# Swapping side chains on a minibinder for a HIT domain protein

The target is a HIT domain-containing protein from Microbulbifer sp. THAF38.

Target sequence: MLLQNKGKRLVSPLSNLSSKQSDCPCGYCFNSSEEKSLFTVFKNDYAIAMVPERPRIPGNVVIIPYIYHTDFTSLSKKEFHGLFLCVREATLAVERVYDPDGTNVWCDWGDITGRSYQHLVWEIVPRNDRKEGRKYRYKDIHLCPKWTQAQRAEEATRLREALHHSS

Starting binder: HMTPKEEAERKLKEFEKLVDEIRKNPGSMSPEELNKELNKLFNILLDVPVDDFGEDEFDELFDEFYDAFQRIFRR

Computed backbone of the complex, before any changes:
Amino acid sequence: MLLQNKGKRLVSPLSNLSSKQSDCPCGYCFNSSEEKSLFTVFKNDYAIAMVPERPRIPGNVVIIPYIYHTDFTSLSKKEFHGLFLCVREATLAVERVYDPDGTNVWCDWGDITGRSYQHLVWEIVPRNDRKEGRKYRYKDIHLCPKWTQAQRAEEATRLREALHHSS
Amino acid sequence: HMTPKEEAERKLKEFEKLVDEIRKNPGSMSPEELNKELNKLFNILLDVPVDDFGEDEFDELFDEFYDAFQRIFRR
Repeated sequence: MLLQNKGKRLVSPLSNLSSKQSDCPCGYCFNSSEEKSLFTVFKNDYAIAMVPERPRIPGNVVIIPYIYHTDFTSLSKKEFHGLFLCVREATLAVERVYDPDGTNVWCDWGDITGRSYQHLVWEIVPRNDRKEGRKYRYKDIHLCPKWTQAQRAEEATRLREALHHSS
Repeated sequence: HMTPKEEAERKLKEFEKLVDEIRKNPGSMSPEELNKELNKLFNILLDVPVDDFGEDEFDELFDEFYDAFQRIFRR
């Protein structure tokens, strides 16, 4: 039997965003379009990179395809390309602002990962050398403090401006 | 000595090799192991030098990455 790990396409959460997604820590699902632009680091035709409501650490950025997907196998080629370029641009912004020793970039794939978001999300976390030295395991994002709108907007502005430097 | 295109082709071969490894032993990976391997694939992709590519070259290259990745789950 071939390995088949098809993404589950349950009833779309978009039809229920008003009630159950209000606590989504990504900051995309329930914010108005004006608020989303305040927190946007970079976007293209297929995906948006933004400062989440509950950053794991300063410099934590999330990247979300516009079309709701629960796993990677449902992405079209163009979505795959655009999403990846969006992740790359966001990573560049974080590295320019935070000058980290290294950067984690990951996506929790499928329901079996215990993922923090029900939809497909890439996360970026800058890592700095500290006494811990070893792999640092970030706490559940629901345990991370919620940032104010002002904090998120200032962070997004710093990251966005890092991408607008002239060559 | 590598040009960006040669480095990108090397990354594609690395990516395809990892896809083949994942497909070889599908029932032996825990969910956490599978997710870790998938993120290795993404990090290979993030290291591809794309800034010097024309639009057509980028599309051709990333179509190959996309097709390889989809084989893990679809065929």

Every structure and every effect on binding described here comes from computation, not experiment.

## 1. N35D and L45M

In binder helix 2, N35 hydrogen-bonds to the target's W109 backbone, and L45 rests against target F80 and F84. With these swaps, would the binder hold on more firmly?

Result: No, far less firmly, by prediction. No reliable pose emerges. Aspartate cannot donate a hydrogen bond as asparagine can, which may matter, but neither swap is tested alone.

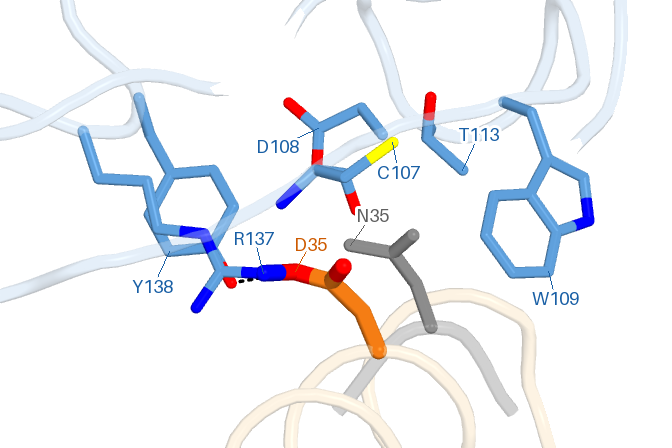
N35D near target C107, D108, W109 and T113, with the old side chain gray, the new one orange and target residues blue. The close-ups each come from a single predicted structure, whose polar contacts are dashed; some don't hold up in repeat predictions, and the text doesn't count them.

## 2. L46F and F73Y

Binder L46 meets target F84, R88 and V105, while F73, in helix 3, touches target T73. Do these swaps leave affinity intact?

Result: No, predicted affinity drops sharply, and the binder's placement becomes uncertain. A ring may be too bulky at position 46.

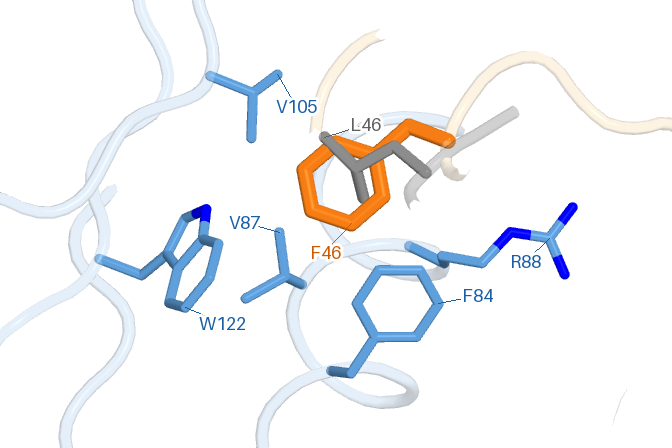
L46F among target F84, V87, R88, V105 and W122.

## 3. L38F, V50I and D59N

Binder L38 contacts target W109, loop residue V50 lies against target R88, and D59 grazes target H81. Does this variant stick better?

Result: Yes, predicted binding improves, making this the current lead. F38 reaches target F72, F80, W109 and W122, plausibly filling an aromatic pocket better than leucine. N59 hydrogen-bonds to H81 and I50 stays against R88, though binder D51 loses its salt bridge there. The credit cannot be divided.

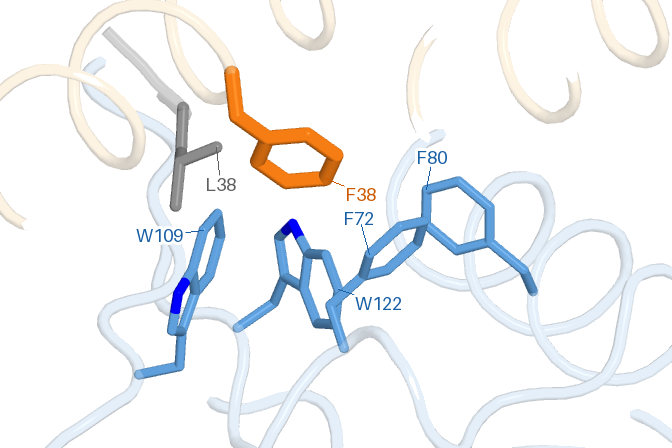
L38F among target F72, F80, W109 and W122.

## 4. L45M and Q70M

Binder L45 now leans on target F84, and Q70 skims target F72, T73 and L75. Would methionines give a firmer hold?

Result: No, the predicted hold is about the same, so neither is kept. M45 retains F84 and M70 remains peripheral, apparently adding little.

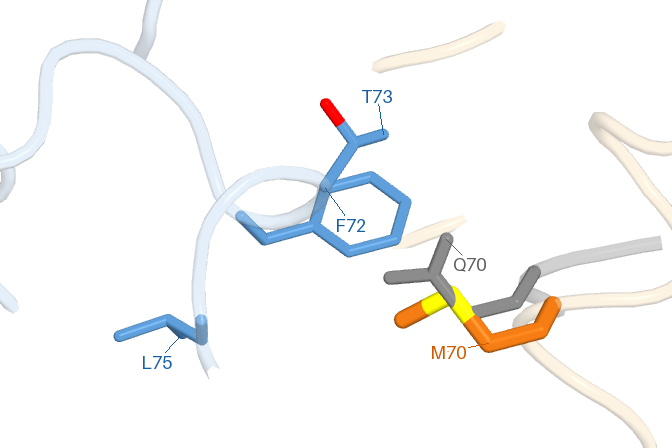
Q70M beside target F72, T73 and L75.

## 5. E32A, Y66F, Q70M and F73Y

Binder Y66 contacts target F72, S76, K77 and F80 and hydrogen-bonds to the L75 backbone. E32 has no lasting contact, Q70 only faint ones, and F73 touches target T73. Is affinity unchanged by these swaps?

Result: No, predicted affinity increases, and all four carry forward. F66 gives up the hydrogen bond and F72, but M70 now settles against F72 and T73. Y73 keeps T73, and A32 brushes target I112. Closer nonpolar packing may explain the gain. F73Y's tolerance here points toward L46F as the problem in variant 2.

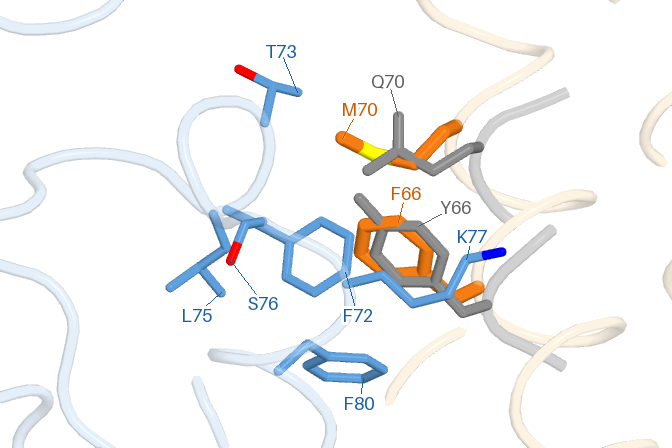
Y66F and Q70M beside target F72, T73, L75, S76, K77 and F80.

## 6. N39V and L46Q

Binder N39 touches target W106 and hydrogen-bonds to the C107 backbone, while L46 nestles among target F84, V87, R88 and V105. Do these swaps help the binder stick?

Result: No, predicted binding is much worse. The pose changes, with V39 against target I57, P58 and Y98, and Q46 hydrogen-bonded to target R56 and K139. Losing a polar anchor while putting an amide into a greasy patch probably disfavors the original site.

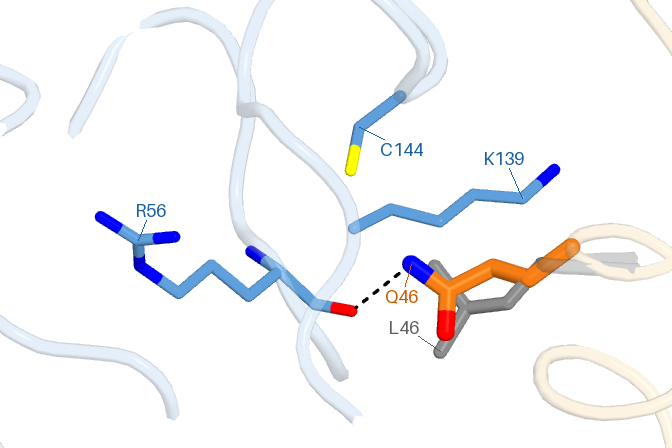
L46Q near target R56, K139 and C144, with the old binder overlaid on the new pose.

## 7. F42Y, N43I, L46V and F62Y

Binder F42 sits among target F80, F84, V87 and W122, and L46 shares F84 and V87. N43 hydrogen-bonds to the target's V105 backbone, and F62 covers target F80, H81 and F84. Would this variant grip more firmly?

Result: No, the predicted grip is far weaker, with no trustworthy pose. Buried hydroxyls, a lost hydrogen bond and a shorter side chain at 46 could each contribute.

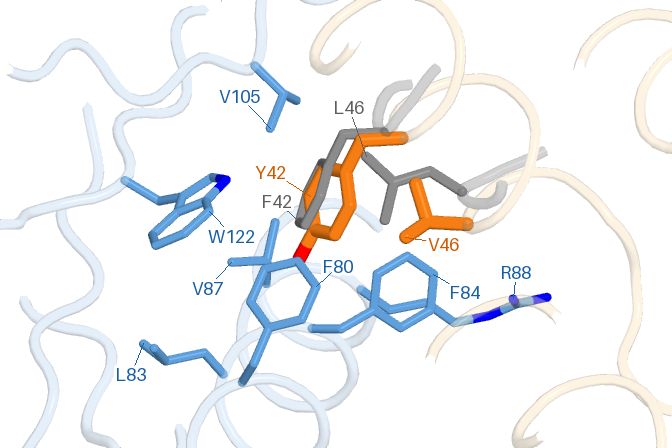
F42Y and L46V near target F80, F84, V87, V105 and W122, with the variant overlaid on the earlier design's pose.

## 8. F53I and F65M

Binder loop residue F53 makes no consistent target contact, and F65 touches target F80. Does affinity stay the same after these swaps?

Result: No, predicted affinity rises, and both join the current lead. M65 still touches F80, I53 still has no stable partner, and binder F38 loses target W122. These contacts do not explain the gain.

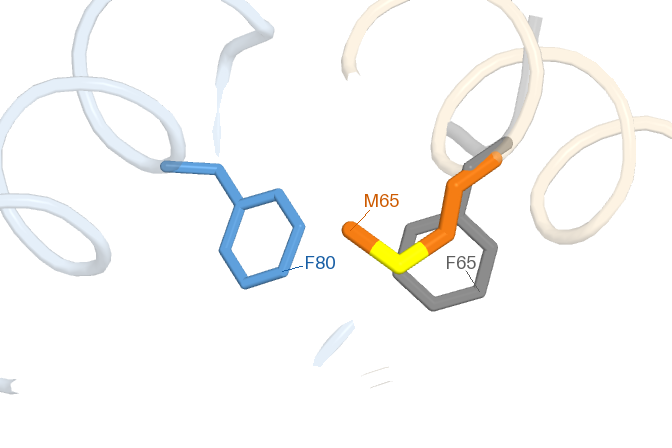
F65M beside target F80.

## 9. E7K and L45M

Binder E7, in helix 1, has no regular contact with the target, while L45 meets target F84. Does this pair improve binding?

Result: Yes, predicted binding improves, and both are kept. The contacts are unchanged and offer no explanation. L45M brought no gain in variant 4, so the charge reversal or the altered background may matter. Its tolerance also casts suspicion on N35D in variant 1.

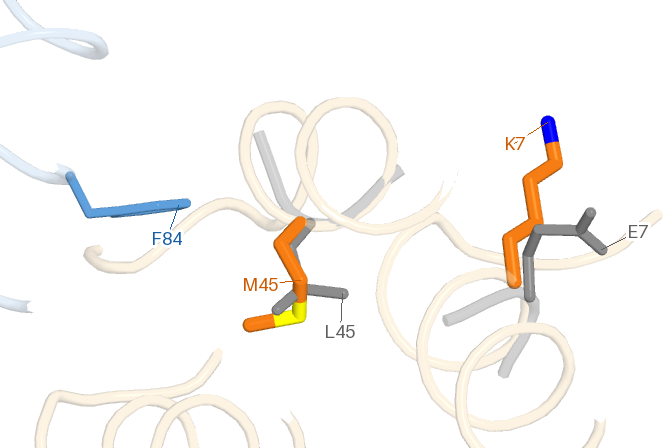
L45M and E7K, with target F84.

## 10. N35K and F42W

Binder N35 now hydrogen-bonds to the target's C107 backbone and touches W109 and T113. F42 occupies the pocket formed by target F80, F84, V87 and W122. Would these larger residues hold more firmly?

Result: No, the predicted hold is much weaker. K35 gains a salt bridge to target D108 but loses the backbone bond and T113. W42 keeps the same neighbors, perhaps crowding them. Either swap could be responsible.

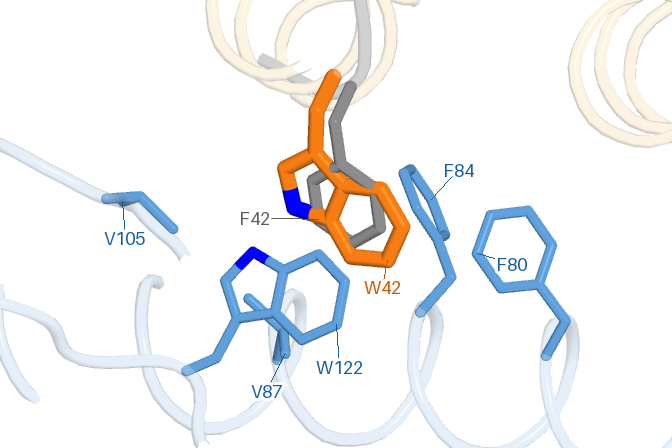
F42W among target F80, F84, V87, V105 and W122.

## 11. P49Y and D67E

Binder P49 grazes target R88, and D67 grazes target K77. Is affinity intact after these swaps?

Result: Yes, predicted affinity is about level, and the current lead stays. Neither new side chain engages the target steadily. New backbone hydrogen bonds from binder M45 and V48 to R88 may offset the contacts lost by binder I50 and N59.

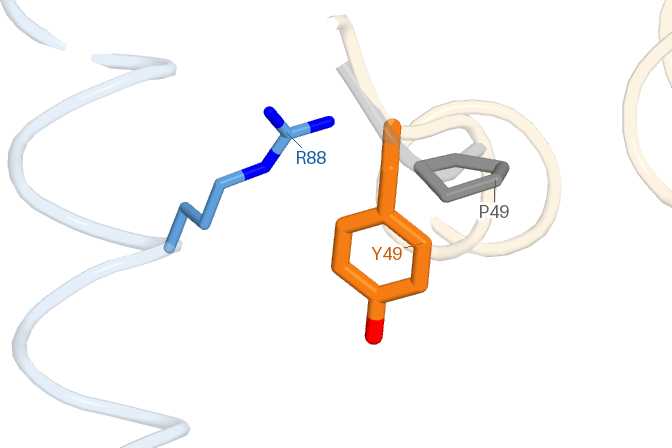
P49Y near target R88.

## 12. N39M, I50D and F62M

Binder N39 bonds to the target's C107 backbone, I50 rests against target R88, and F62 spans target F80, H81 and F84. Does this variant stick better?

Result: No, predicted binding stays roughly where it was, and the swaps are dropped. M39 keeps target W106 but loses the hydrogen bond, D50 forms a salt bridge with R88, and M62 trades F80 for target L85. Gains and losses may cancel.

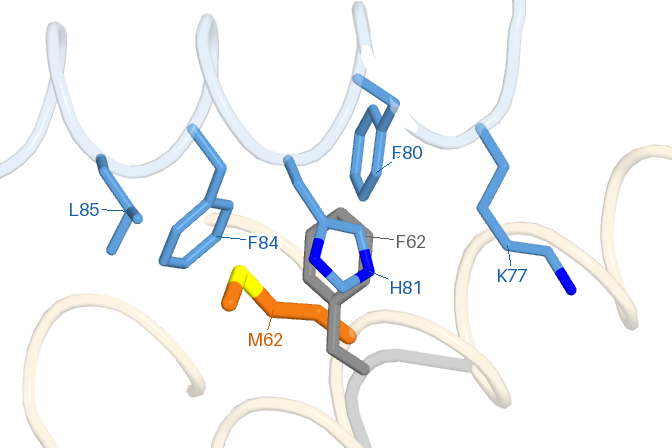
F62M near target K77, F80, H81, F84 and L85.

## 13. F42L and I50T

Binder F42 reaches target F80, F84, V87 and W122, and I50 leans on target R88. Would smaller residues hold more firmly?

Result: No, predicted binding weakens greatly. L42 falls short of V87, and T50 scarcely reaches R88. Since position 50 has accepted valine, isoleucine and aspartate, an underfilled pocket at 42 seems the likelier cause.

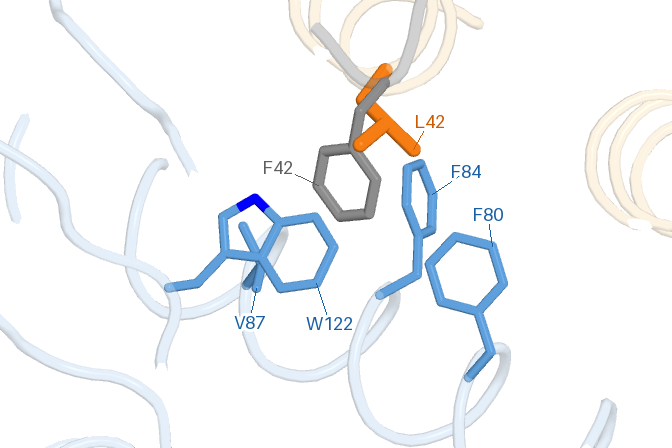
F42L among target F80, F84, V87 and W122.

## 14. F62L and F66L

Binder F62 lies across target F80, H81 and F84, and F66 across target S76, K77 and F80. Do leucines leave affinity intact?

Result: Yes, predicted affinity holds about steady, so the current lead stands. L62 keeps the same partners, and L66 loses only S76. These positions appear to need nonpolar bulk more than a ring.

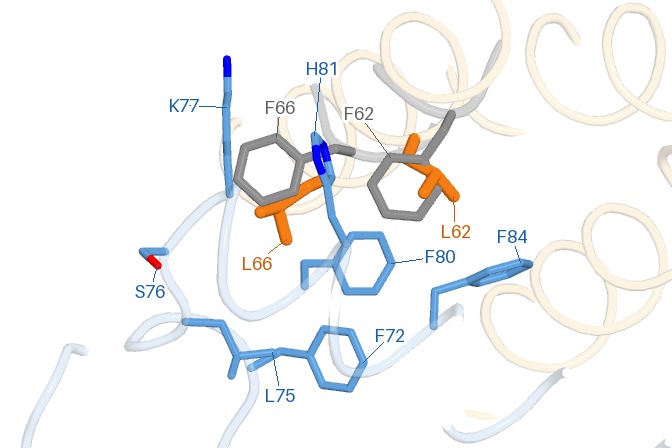
F62L and F66L near target S76, K77, F80, H81 and F84.

## 15. F38T and P49I

In the current lead, binder F38 contacts target F72, F80, W109 and W122, while P49 skims target R88. Do these swaps improve binding?

Result: No, predicted binding is far worse. T38 loses F80 and W122, although I49 gains contact with target F84 and a backbone hydrogen bond to R88. Small, polar threonine probably leaves the aromatic pocket underfilled.

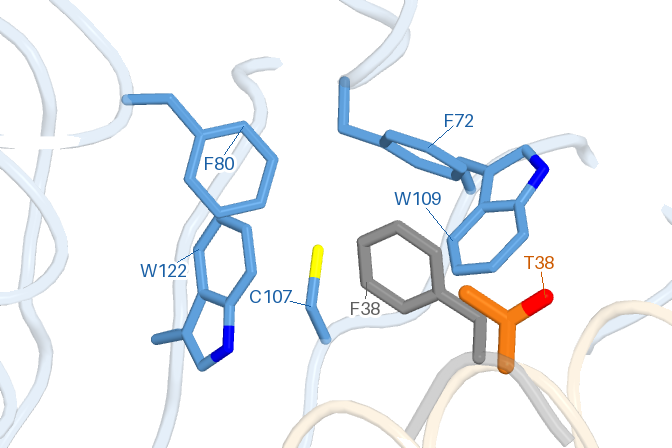
F38T near target F72, F80, C107, W109 and W122.

## What this target wants

The best design is variant 9, which has a confidently modelled interface and is predicted to bind far better than the start.

Final binder: HMTPKEKAERKLKEFEKLVDEIRKNPGSMSPAELNKEFNKLFNIMLDVPIDDIGEDEFNELFDEMFDAFMRIYRR

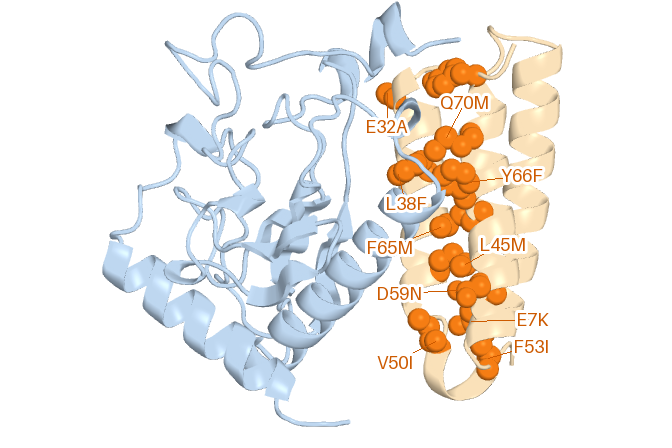
The final complex, with the target pale blue, the binder pale orange and side chains that differ from the start as orange spheres.

The predictions favor a hydrophobic core on binder helix 2: F38 and F42 against the target's aromatic cluster of F72, F80, F84, W109 and W122, and L46 beside target V87 and V105. Binder N35, N39 and N43 add hydrogen bonds to the target backbone at C107 and V105, though the bond from N39 appears replaceable.

On helix 3, they favor nonpolar side chains at 62 and 66, where leucine also serves, with M70 and Y73 covering target F72 and T73. The binder loop near target R88 is more permissive.

They disfavor a charge at binder position 35, a small polar residue at 38, and changes of size or polarity at 42 and 46. Because swaps always came in groups, each of these preferences remains an inference.